# Designing a minibinder against a DUF2867 protein

The target is a DUF2867 domain-containing protein from Burkholderiales.

Target sequence: MASKPAHGHPLDDWLPQHQFSETHSTLVAATPASCLAAAAALNPDDDRLIGTALALREAPGRLAEALGLRGALRQRRRFGLQDFLLLENDGVHRLVYGLVGQFWRADYGLRVMNTPEQFRAFDEAGVARLALSFHTEPEVGGQRTRLITTTRLFGPDAQTLARLRPYWWLIRPVSGLIRQRLLGTVRRSAEATAAG

Starting binder: SLALFALVALSLRFVMLVAEDIRDVEAEEEEDRRRGRDDEERRREYEEYKEYLRMILPEAIELFLYLVRALIEWLRSQ

Computed backbone of the complex, before any changes:
Amino acid sequence: MASKPAHGHPLDDWLPQHQFSETHSTLVAATPASCLAAAAALNPDDDRLIGTALALREAPGRLAEALGLRGALRQRRRFGLQDFLLLENDGVHRLVYGLVGQFWRADYGLRVMNTPEQFRAFDEAGVARLALSFHTEPEVGGQRTRLITTTRLFGPDAQTLARLRPYWWLIRPVSGLIRQRLLGTVRRSAEATAAG
Amino acid sequence: SLALFALVALSLRFVMLVAEDIRDVEAEEEEDRRRGRDDEERRREYEEYKEYLRMILPEAIELFLYLVRALIEWLRSQ
């Protein structure tokens, strides 16, 4: 049973129903705990490519603010991991974040959540749920750890899906790039620590 | 307008960062080979990442060129 960690996929516990999913993995020459520590320490705000991509994504809303059209014009900082709710972190196998909003909107339509139970119980029509996980599986031989990241999106009704589906398709190449890039960052950080 | 100039600059920066990242990935592959960490799984991961960059780069260039044309047309209308 050493190869059977806590249970199936962590998002089966947090967002089992979903219409869209994306998974990436990488092999890391480090322990599972080191992989998750590096993942938990991610700061995508320091990444110039990710930051520029987000600036382009947010430009229409900021332009509308500059022209006097008020929406979320006290626009907060650039979107980032600080907007996610931490749902689970066991330090070794599972790290899970949650987000709730209308992601197709210029201002993302984010809902405030303070506890994992609020995420689990969330059921507002017209609002999507997103869950993002990192989890680890040891590889045969024990020399490396497979670090897996998965994102799931769930739209609770047909109107939400009608907006979410084209948005998902539009952003998918950039989303995939960002996730692979973040996995690379985690791998490099964890391997540097192991080598030192 | 200043907004249009900023969008042109931002889109150019994005194009340059994507193109630079292709080179950075190739350098990382070579370093892994030198350190004996080059195997089939890692080569596949690098190629998958480069495929995303290749998919995105032409779209980023088209966005940049579209914004440059928009800026030129705006300047001509002044």
């Amino acid at each position: 049973m050493a190869s059977k960690p806590a249970h199936g996929h962590p998002l089966d516990d947090w967002l089992p129903q979903h219409q869209f999913s994306e998974t990436h993995s990488t092999l890391v020459a480090a322990t599972p705990a080191s992989c998750l520590a590096a993942a938990a320490a991610l700061n995508p705000d320091d990444d110039r490519l990710i930051g520029t991509a987000l600036a382009l994504r947010e430009a229409p809303g900021r332009l509308a603010e500059a022209l006097g059209l008020r929406g979320a014009l006290r626009q907060r900082r650039r979107f980032g991991l600080q907007d996610f709710l931490l749902l689970e972190n066991d330090g070794v196998h599972r790290l899970v974040y949650g987000l709730v909003g209308q992601f197709w909107r210029a201002d993302y339509g984010l809902r405030v959540m303070n506890t994992p139970e609020q995420f689990r119980a969330f059921d507002e029509a017209g609002v999507a749920r997103l869950a993002l996980s990192f989890h680890t599986e040891p590889e045969v031989g024990g020399q490396r750890t497979r670090l897996i990241t998965t994102t799931r999106l769930f739209g609770p009704d047909a109107q939400t899906l009608a907006r979410l589906r084209p948005y998902w398709w539009l952003i998918r190449p950039v989303s995939g790039l960002i996730r692979q890039r973040l996995l690379g960052t985690v791998r490099r950080s964890a391997e540097a620590t192991a080598a030192g | 307008s200043l907004a249009l100039f900023a969008l042109v600059a931002l889109s150019l920066r994005f194009v340059m960062l994507v193109a630079e990242d292709i080179r950075d990935v190739e350098a990382e592959e070579e370093e892994d080979r030198r350190r004996g960490r080059d195997d089939e799984e890692r080569r596949r991961e690098y190629e998958e990442y480069k495929e995303y960059l290749r998919m995105i780069l032409p779209e980023a260039i088209e966005l940049f060129l579209y914004l440059v044309r928009a800026l030129i047309e705006w300047l001509r209308s002044q």

All structures and outcomes here are computed rather than measured, with each effect drawn from a comparison of predicted interfaces.

## 1. F14L and E48L

This variant is predicted to bind far less avidly than the starting design, which remains the running best. Binder F14, in helix 1, lies against target L49, T52, A53 and L56, whereas binder E48, in helix 2, only grazes target Q180. The variant cannot be placed reliably on the target. Losing the broad aromatic face is the more plausible cause, though the mutations are not separated.

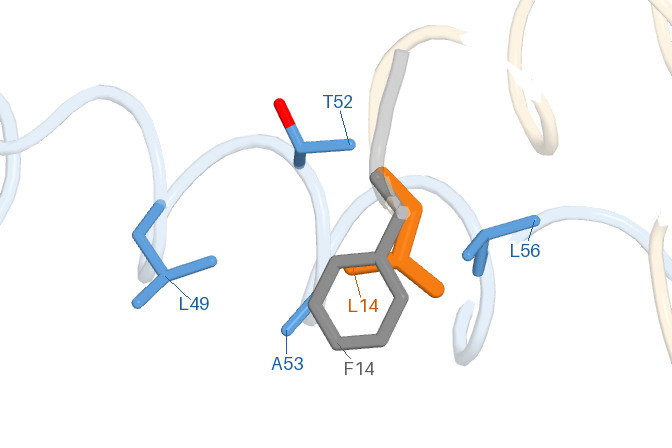
F14L overlaid on the earlier pose near target L49, T52, A53 and L56, with the old side chain gray, the new one orange and the target blue. Here and below, any dashes link polar atoms that lie close in one sampled model; the text goes by what most predictions agree on, which may be fewer bonds.

## 2. E45D and I56V

The predicted grip on the target tightens, and this design becomes the running best. Both mutations shorten side chains in helix 2. Binder D45 keeps the glutamate's hydrogen bonds to target T26 and the L27 backbone, but its salt bridge moves from target R187 to R146. Binder V56 still meets target P173, V174 and L177. The shorter acid may fit its site better, although either mutation could contribute.

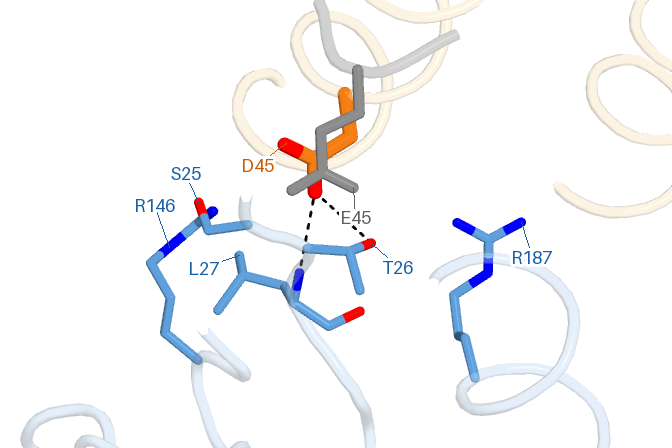
E45D beside target T26, L27, R146 and R187.

## 3. Y46F and Y52Q

Modelled binding improves, and both helix 2 mutations are carried forward. Without its hydroxyl, binder F46 settles against target R187, which tyrosine only brushed. Binder Q52 gives up the ring's contacts with target H24 and Q180, stays against G176 and L177, and hydrogen-bonds to the P173 backbone. A flexible amide may suit this spot because it can reach a backbone carbonyl. Binder E41 also gains a salt bridge to target R144, while binder Y49 loses its hydrogen bond to target R181.

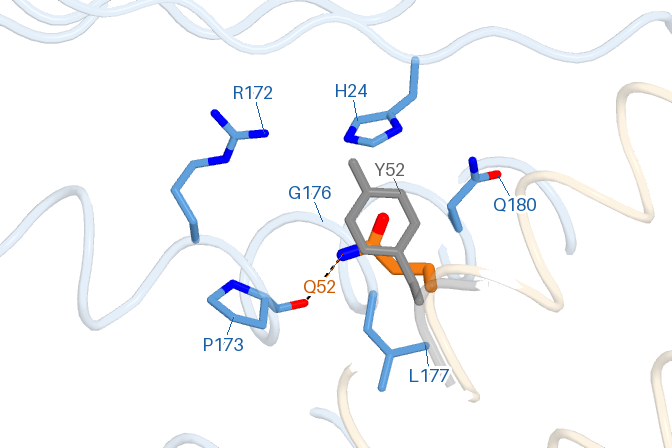
Y52Q among target H24, P173, G176, L177 and Q180.

## 4. L7V and L17N

Predicted affinity falls steeply, so design 3 remains the running best. In helix 1, binder V7 sits more closely against target A59 than leucine did. Binder N17 keeps contact with target R48 and L49 and adds hydrogen bonds to the R48 backbone and T52, while binder R13 loses its bond to that threonine. The new bonds may not repay the cost of burying an amide where a hydrocarbon sat.

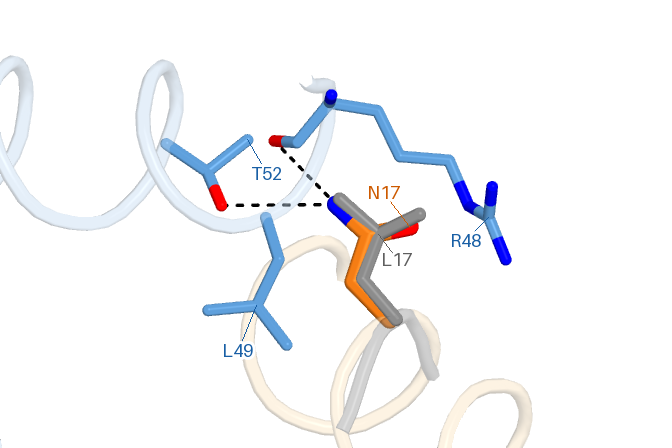
L17N beside target R48, L49 and T52.

## 5. M16R and E29A

This variant is expected to bind about as well as the running best, and is not kept. Neither helix 1 position makes lasting contact with the target before or after mutation, which probably explains why the changes in charge matter so little.

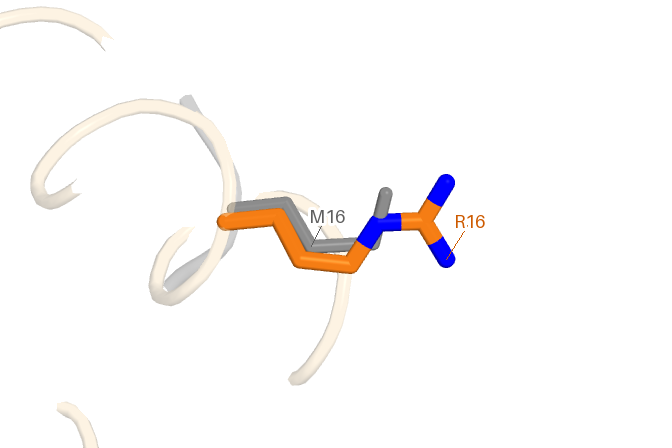
M16R, with no target residue close enough to be drawn.

## 6. F46R and Q52Y

The modelled grip loosens sharply, and the running best stands. Binder R46 abandons the contact that phenylalanine made with target R187, perhaps because like charges repel. Binder Y52 regains target H24 and Q180 but forfeits the hydrogen bond to the P173 backbone. Binder E28 also loses its salt bridges to target R187 and R188, so the disturbance extends beyond the mutated sites.

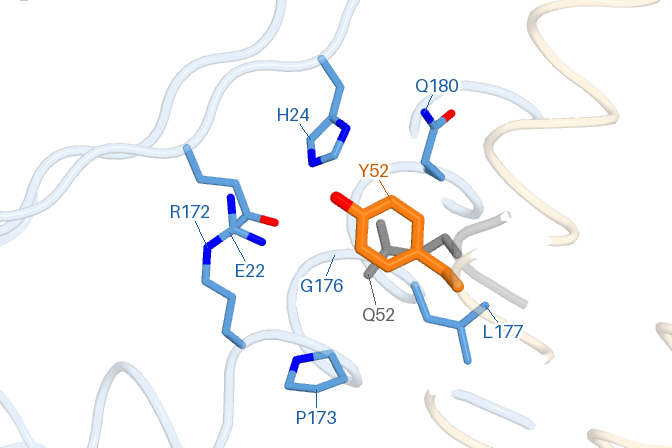
Q52Y among target H24, P173, G176, L177 and Q180.

## 7. L10V and D45E

Predicted binding worsens, and neither mutation is kept. Binder V10, in helix 1, reaches target L56 but no longer A55. Binder E45 swings its salt bridge from target R146 back to R187 and loses the L27 backbone bond. The binder's E41 also parts from target R144, and its F46 from target R187. The longer acid may unsettle these neighbors, though the valine could share responsibility.

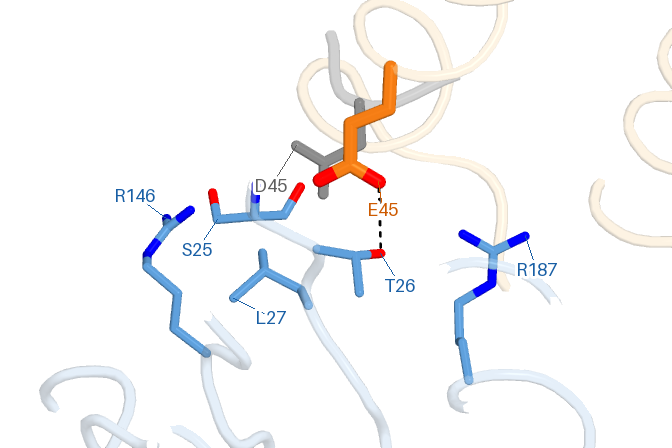
D45E beside target T26, L27, R146 and R187.

## 8. L10T and R13M

Predicted affinity stays about the same, and the running best is unchanged. Binder T10, like valine, keeps target L56 and loses A55. Binder M13 still rests against target T52, shedding both arginine's hydrogen bond to it and a like-charge approach to target R48. These effects may cancel. Since threonine resembles valine in shape, the result hints that D45E was the costlier mutation in design 7.

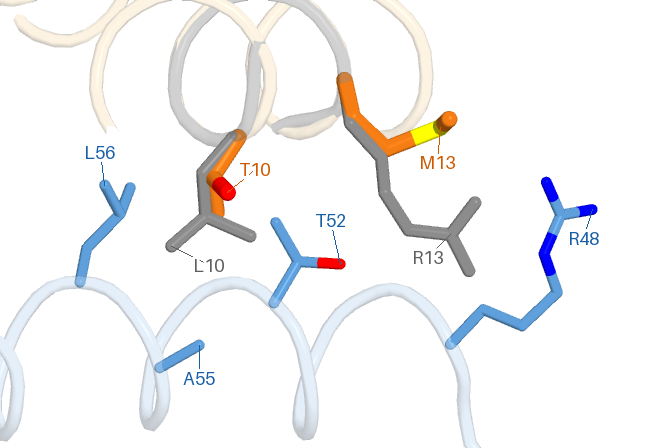
L10T and R13M facing target R48, T52, A55 and L56.

## 9. D39P, L53A and M55Y

This variant is predicted to bind much less avidly than the running best, and is set aside. In the binder's loop, P39 removes a salt bridge to target R144 and restricts the backbone. In helix 2, binder A53 retains only a glancing contact with target L177, while binder Y55 meets target P173 as methionine did. Binder R37 also loses its salt bridge to target E191, suggesting a disturbed loop, but no single cause is isolated.

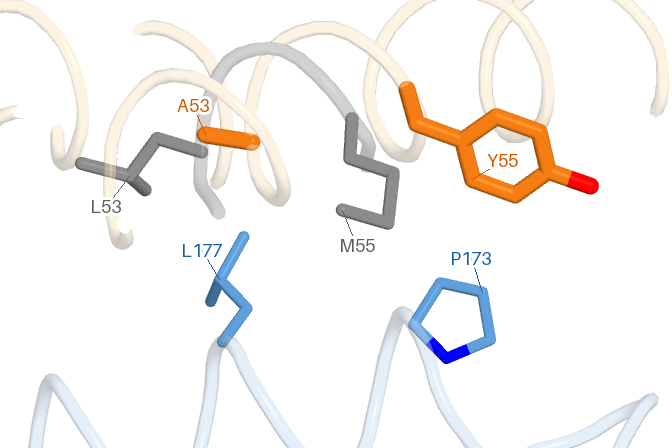
M55Y and L53A near target P173 and L177.

## 10. F14E and L17N

The predicted grip loosens drastically, and the running best stands. Binder F14 and L17 together cover a largely nonpolar patch around target L49. With a charge and an amide in their place, no dependable bound arrangement emerges. Stripping water from these groups is probably poorly repaid by such a surface.

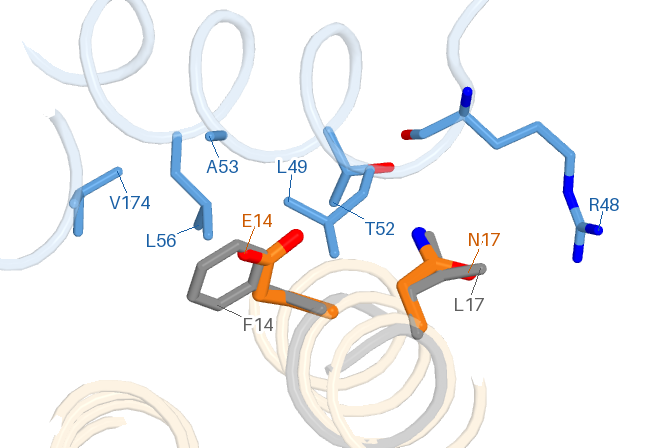
F14E and L17N overlaid on the earlier pose near target R48, L49, T52, A53 and L56.

## 11. L10F and L17W

Computed binding worsens greatly, so both mutations are dropped. Binder F10 touches target A55 and L56, just as leucine did. Binder W17 keeps target L49 but trades R48 for L177. Binder F14 slips off target A53, and binder R13 loses its hydrogen bond to target T52. The larger rings may displace helix 1, suggesting that shape matters here as well as hydrophobicity.

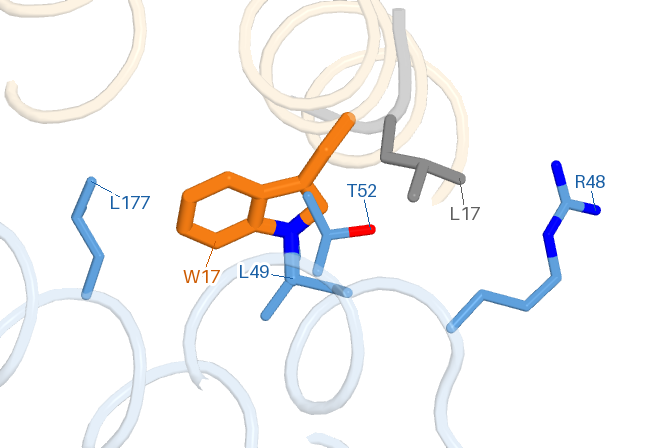
L17W among target R48, L49, T52 and L177.

## 12. L10V, D45E and Q52Y

Predicted affinity drops far below that of the running best, which is retained. Binder V10 again loses target A55, and binder E45 loses the salt bridge to target R146. Binder Y52 covers more surface but lacks the hydrogen bond to the target P173 backbone. Q52Y is the only difference from design 7, whose decline was milder, so the comparison favors glutamine over tyrosine, at least in this background.

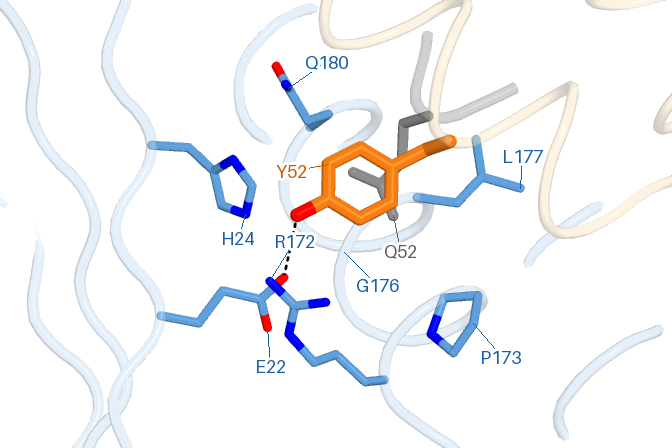
Q52Y beside target H24, P173, G176, L177 and Q180.

## 13. F14I, L17Q and Y49Q

This variant is expected to bind far less avidly than the running best, and is discarded. Binder I14 reaches target L49 and T52 but not A53 or L56, and binder Q17 loses target R48. In helix 2, binder Q49 replaces the ring's contact with target Q180 and R181 by a hydrogen bond to Q180. Binder Q52 also loses its backbone bond to target P173. Thinner packing along both helices probably underlies the decline.

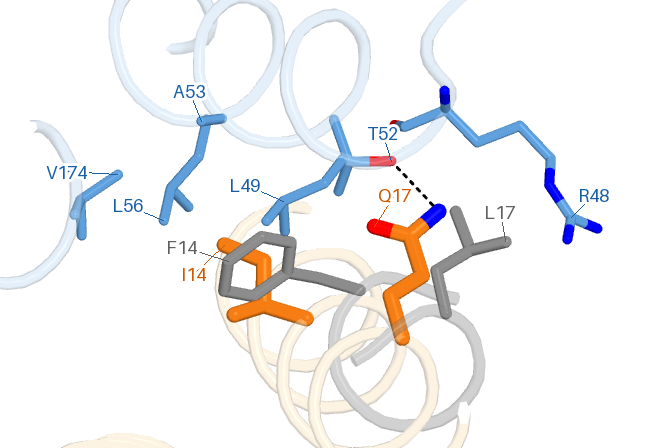
F14I and L17Q facing target R48, L49, T52, A53 and L56.

## 14. E20F and D21P

The modelled grip loosens severely, leaving the running best in place. Binder E20 only skims target R48, but binder D21 touches target L49 and forms a salt bridge with R181. The variant has no trustworthy position on the target. Proline removes that charge and cannot donate a backbone hydrogen bond, so it may also distort helix 1.

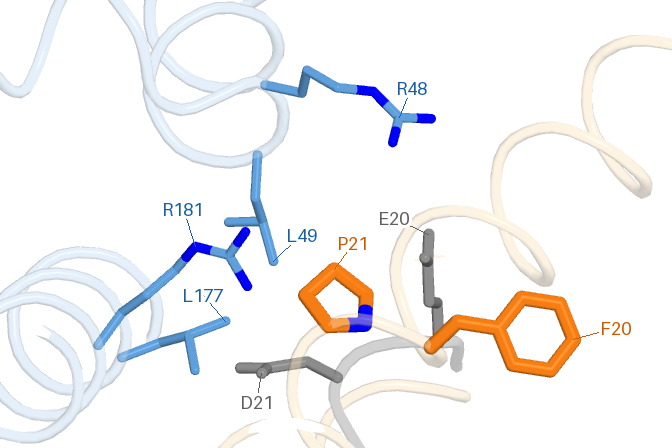
D21P and E20F overlaid on the earlier pose near target R48, L49, L177 and R181.

## 15. D21W and R42Y

Predicted binding worsens markedly, and neither mutation is kept. Aromatic rings replace two salt-bridge partners: binder D21, which pairs with target R181, and binder R42, in helix 2, which pairs with target E191. Again the bound arrangement is uncertain. Lost charge pairing, added bulk or both could be responsible.

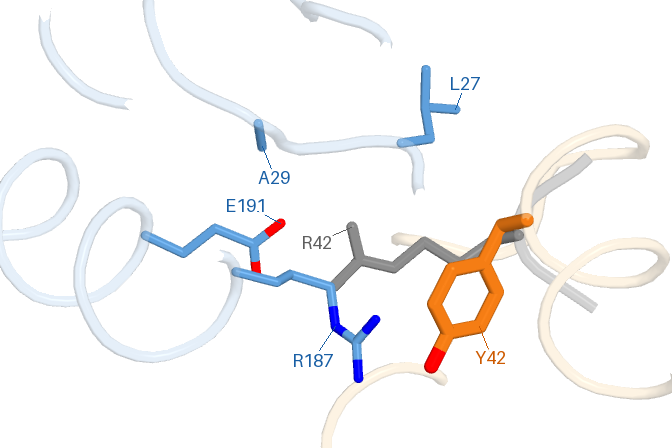
R42Y overlaid on the earlier pose near target L27, A29, R187 and E191.

## 16. R13E, F46Y and Q52I

Predicted affinity goes down a long way, and the running best stands. Binder E13 turns a like-charge approach to target R48 into a salt bridge, but leaves target T52. Binder Y46 draws back from target R187. Binder I52 stays against target G176 and L177, yet its side chain cannot hydrogen-bond to the P173 backbone. The new charge pair apparently cannot offset these losses.

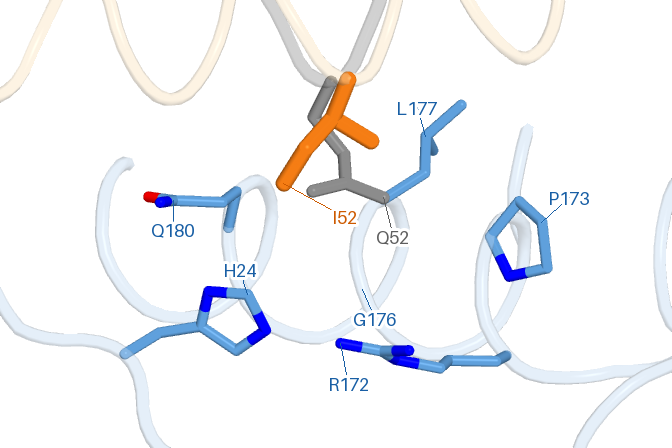
Q52I among target P173, G176 and L177.

## 17. L10A and D39T

This variant is predicted to bind less avidly than the running best, and is not kept. Binder A10 retains target L56 but loses A55. Neutral binder T39 only brushes target L27 and R144, where aspartate formed a salt bridge to the arginine. Binder M55 and V56 also lose contact with target P173 and V174, respectively. Both reduced packing and the missing charge may contribute.

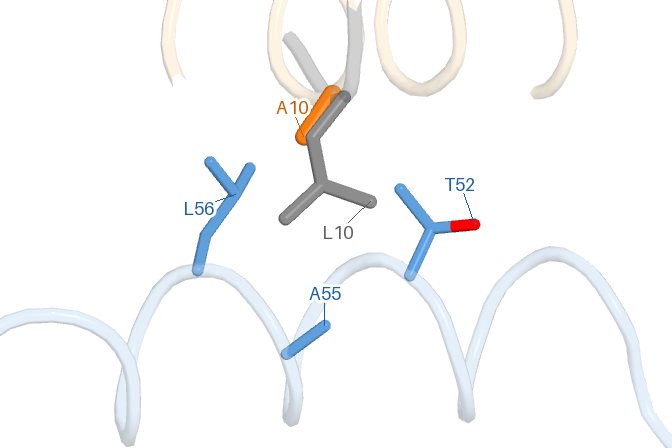
L10A facing target T52, A55 and L56.

## 18. V25I, L53A and P58A

The predicted grip tightens, making this the running best. Binder positions 25, in helix 1, and 58, in helix 2, make no persistent target contact before or after. Binder A53 largely withdraws from target L177, and binder V18 now meets that leucine. The contacts do not fully explain the gain; replacing proline may give a more regular helix. L53A also appears in design 9, so the loss there more likely involves D39P or M55Y.

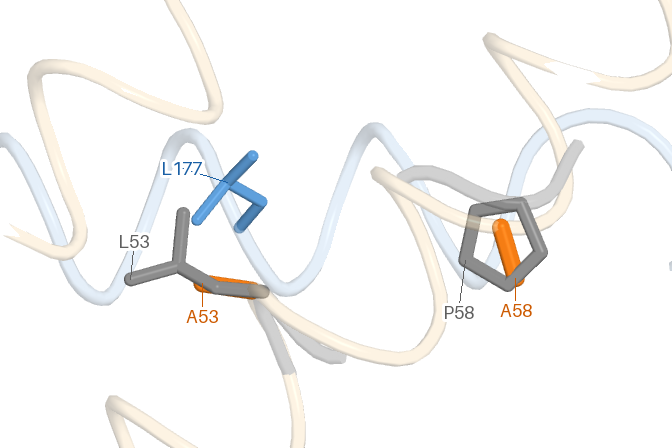
L53A and P58A, with target L177.

## What the target wants from a binder

Design 18 is the best overall and is predicted to bind far better than the start. It carries V25I, E45D, Y46F, Y52Q, L53A, I56V and P58A.

Final binder: SLALFALVALSLRFVMLVAEDIRDIEAEEEEDRRRGRDDEERRRDFEEYKEQARMVLAEAIELFLYLVRALIEWLRSQ

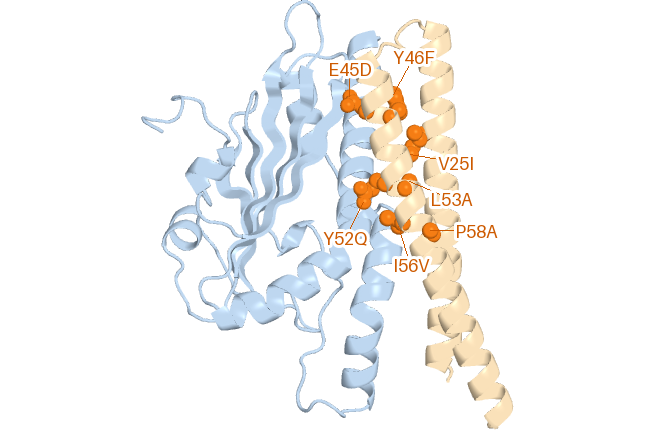
The final complex, with the target pale blue, the binder pale orange and side chains that differ from the start as orange spheres.

The predictions favor a closely fitted nonpolar face on helix 1, with binder F14 and L17 covering the patch around target L49. Every design that alters either has much weaker predicted binding, although always alongside another mutation. Binder position 10 appears more forgiving, accepting threonine when paired with R13M.

On helix 2, they favor a short acid at binder position 45 for target R146 and the L27 backbone, phenylalanine at 46 against target R187, and glutamine at 52 for the target P173 backbone. Binder Y49 and V56 supply aromatic and compact aliphatic packing around target L177, and alanines at binder positions 53 and 58 accompany a predicted gain.

Around this core, the predictions favor keeping complementary charges: binder D21 with target R181, binder E28 with target R187 and R188, binder D39 and E41 with target R144, and binder R37 and R42 with target E191. They disfavor designs that shrink binder position 14, put polar groups at 14 or 17, add bulky rings at 17, 21 or 52, or place proline at 21 or 39. Extra hydrogen bonds or salt bridges do not appear to compensate for a disturbed fit.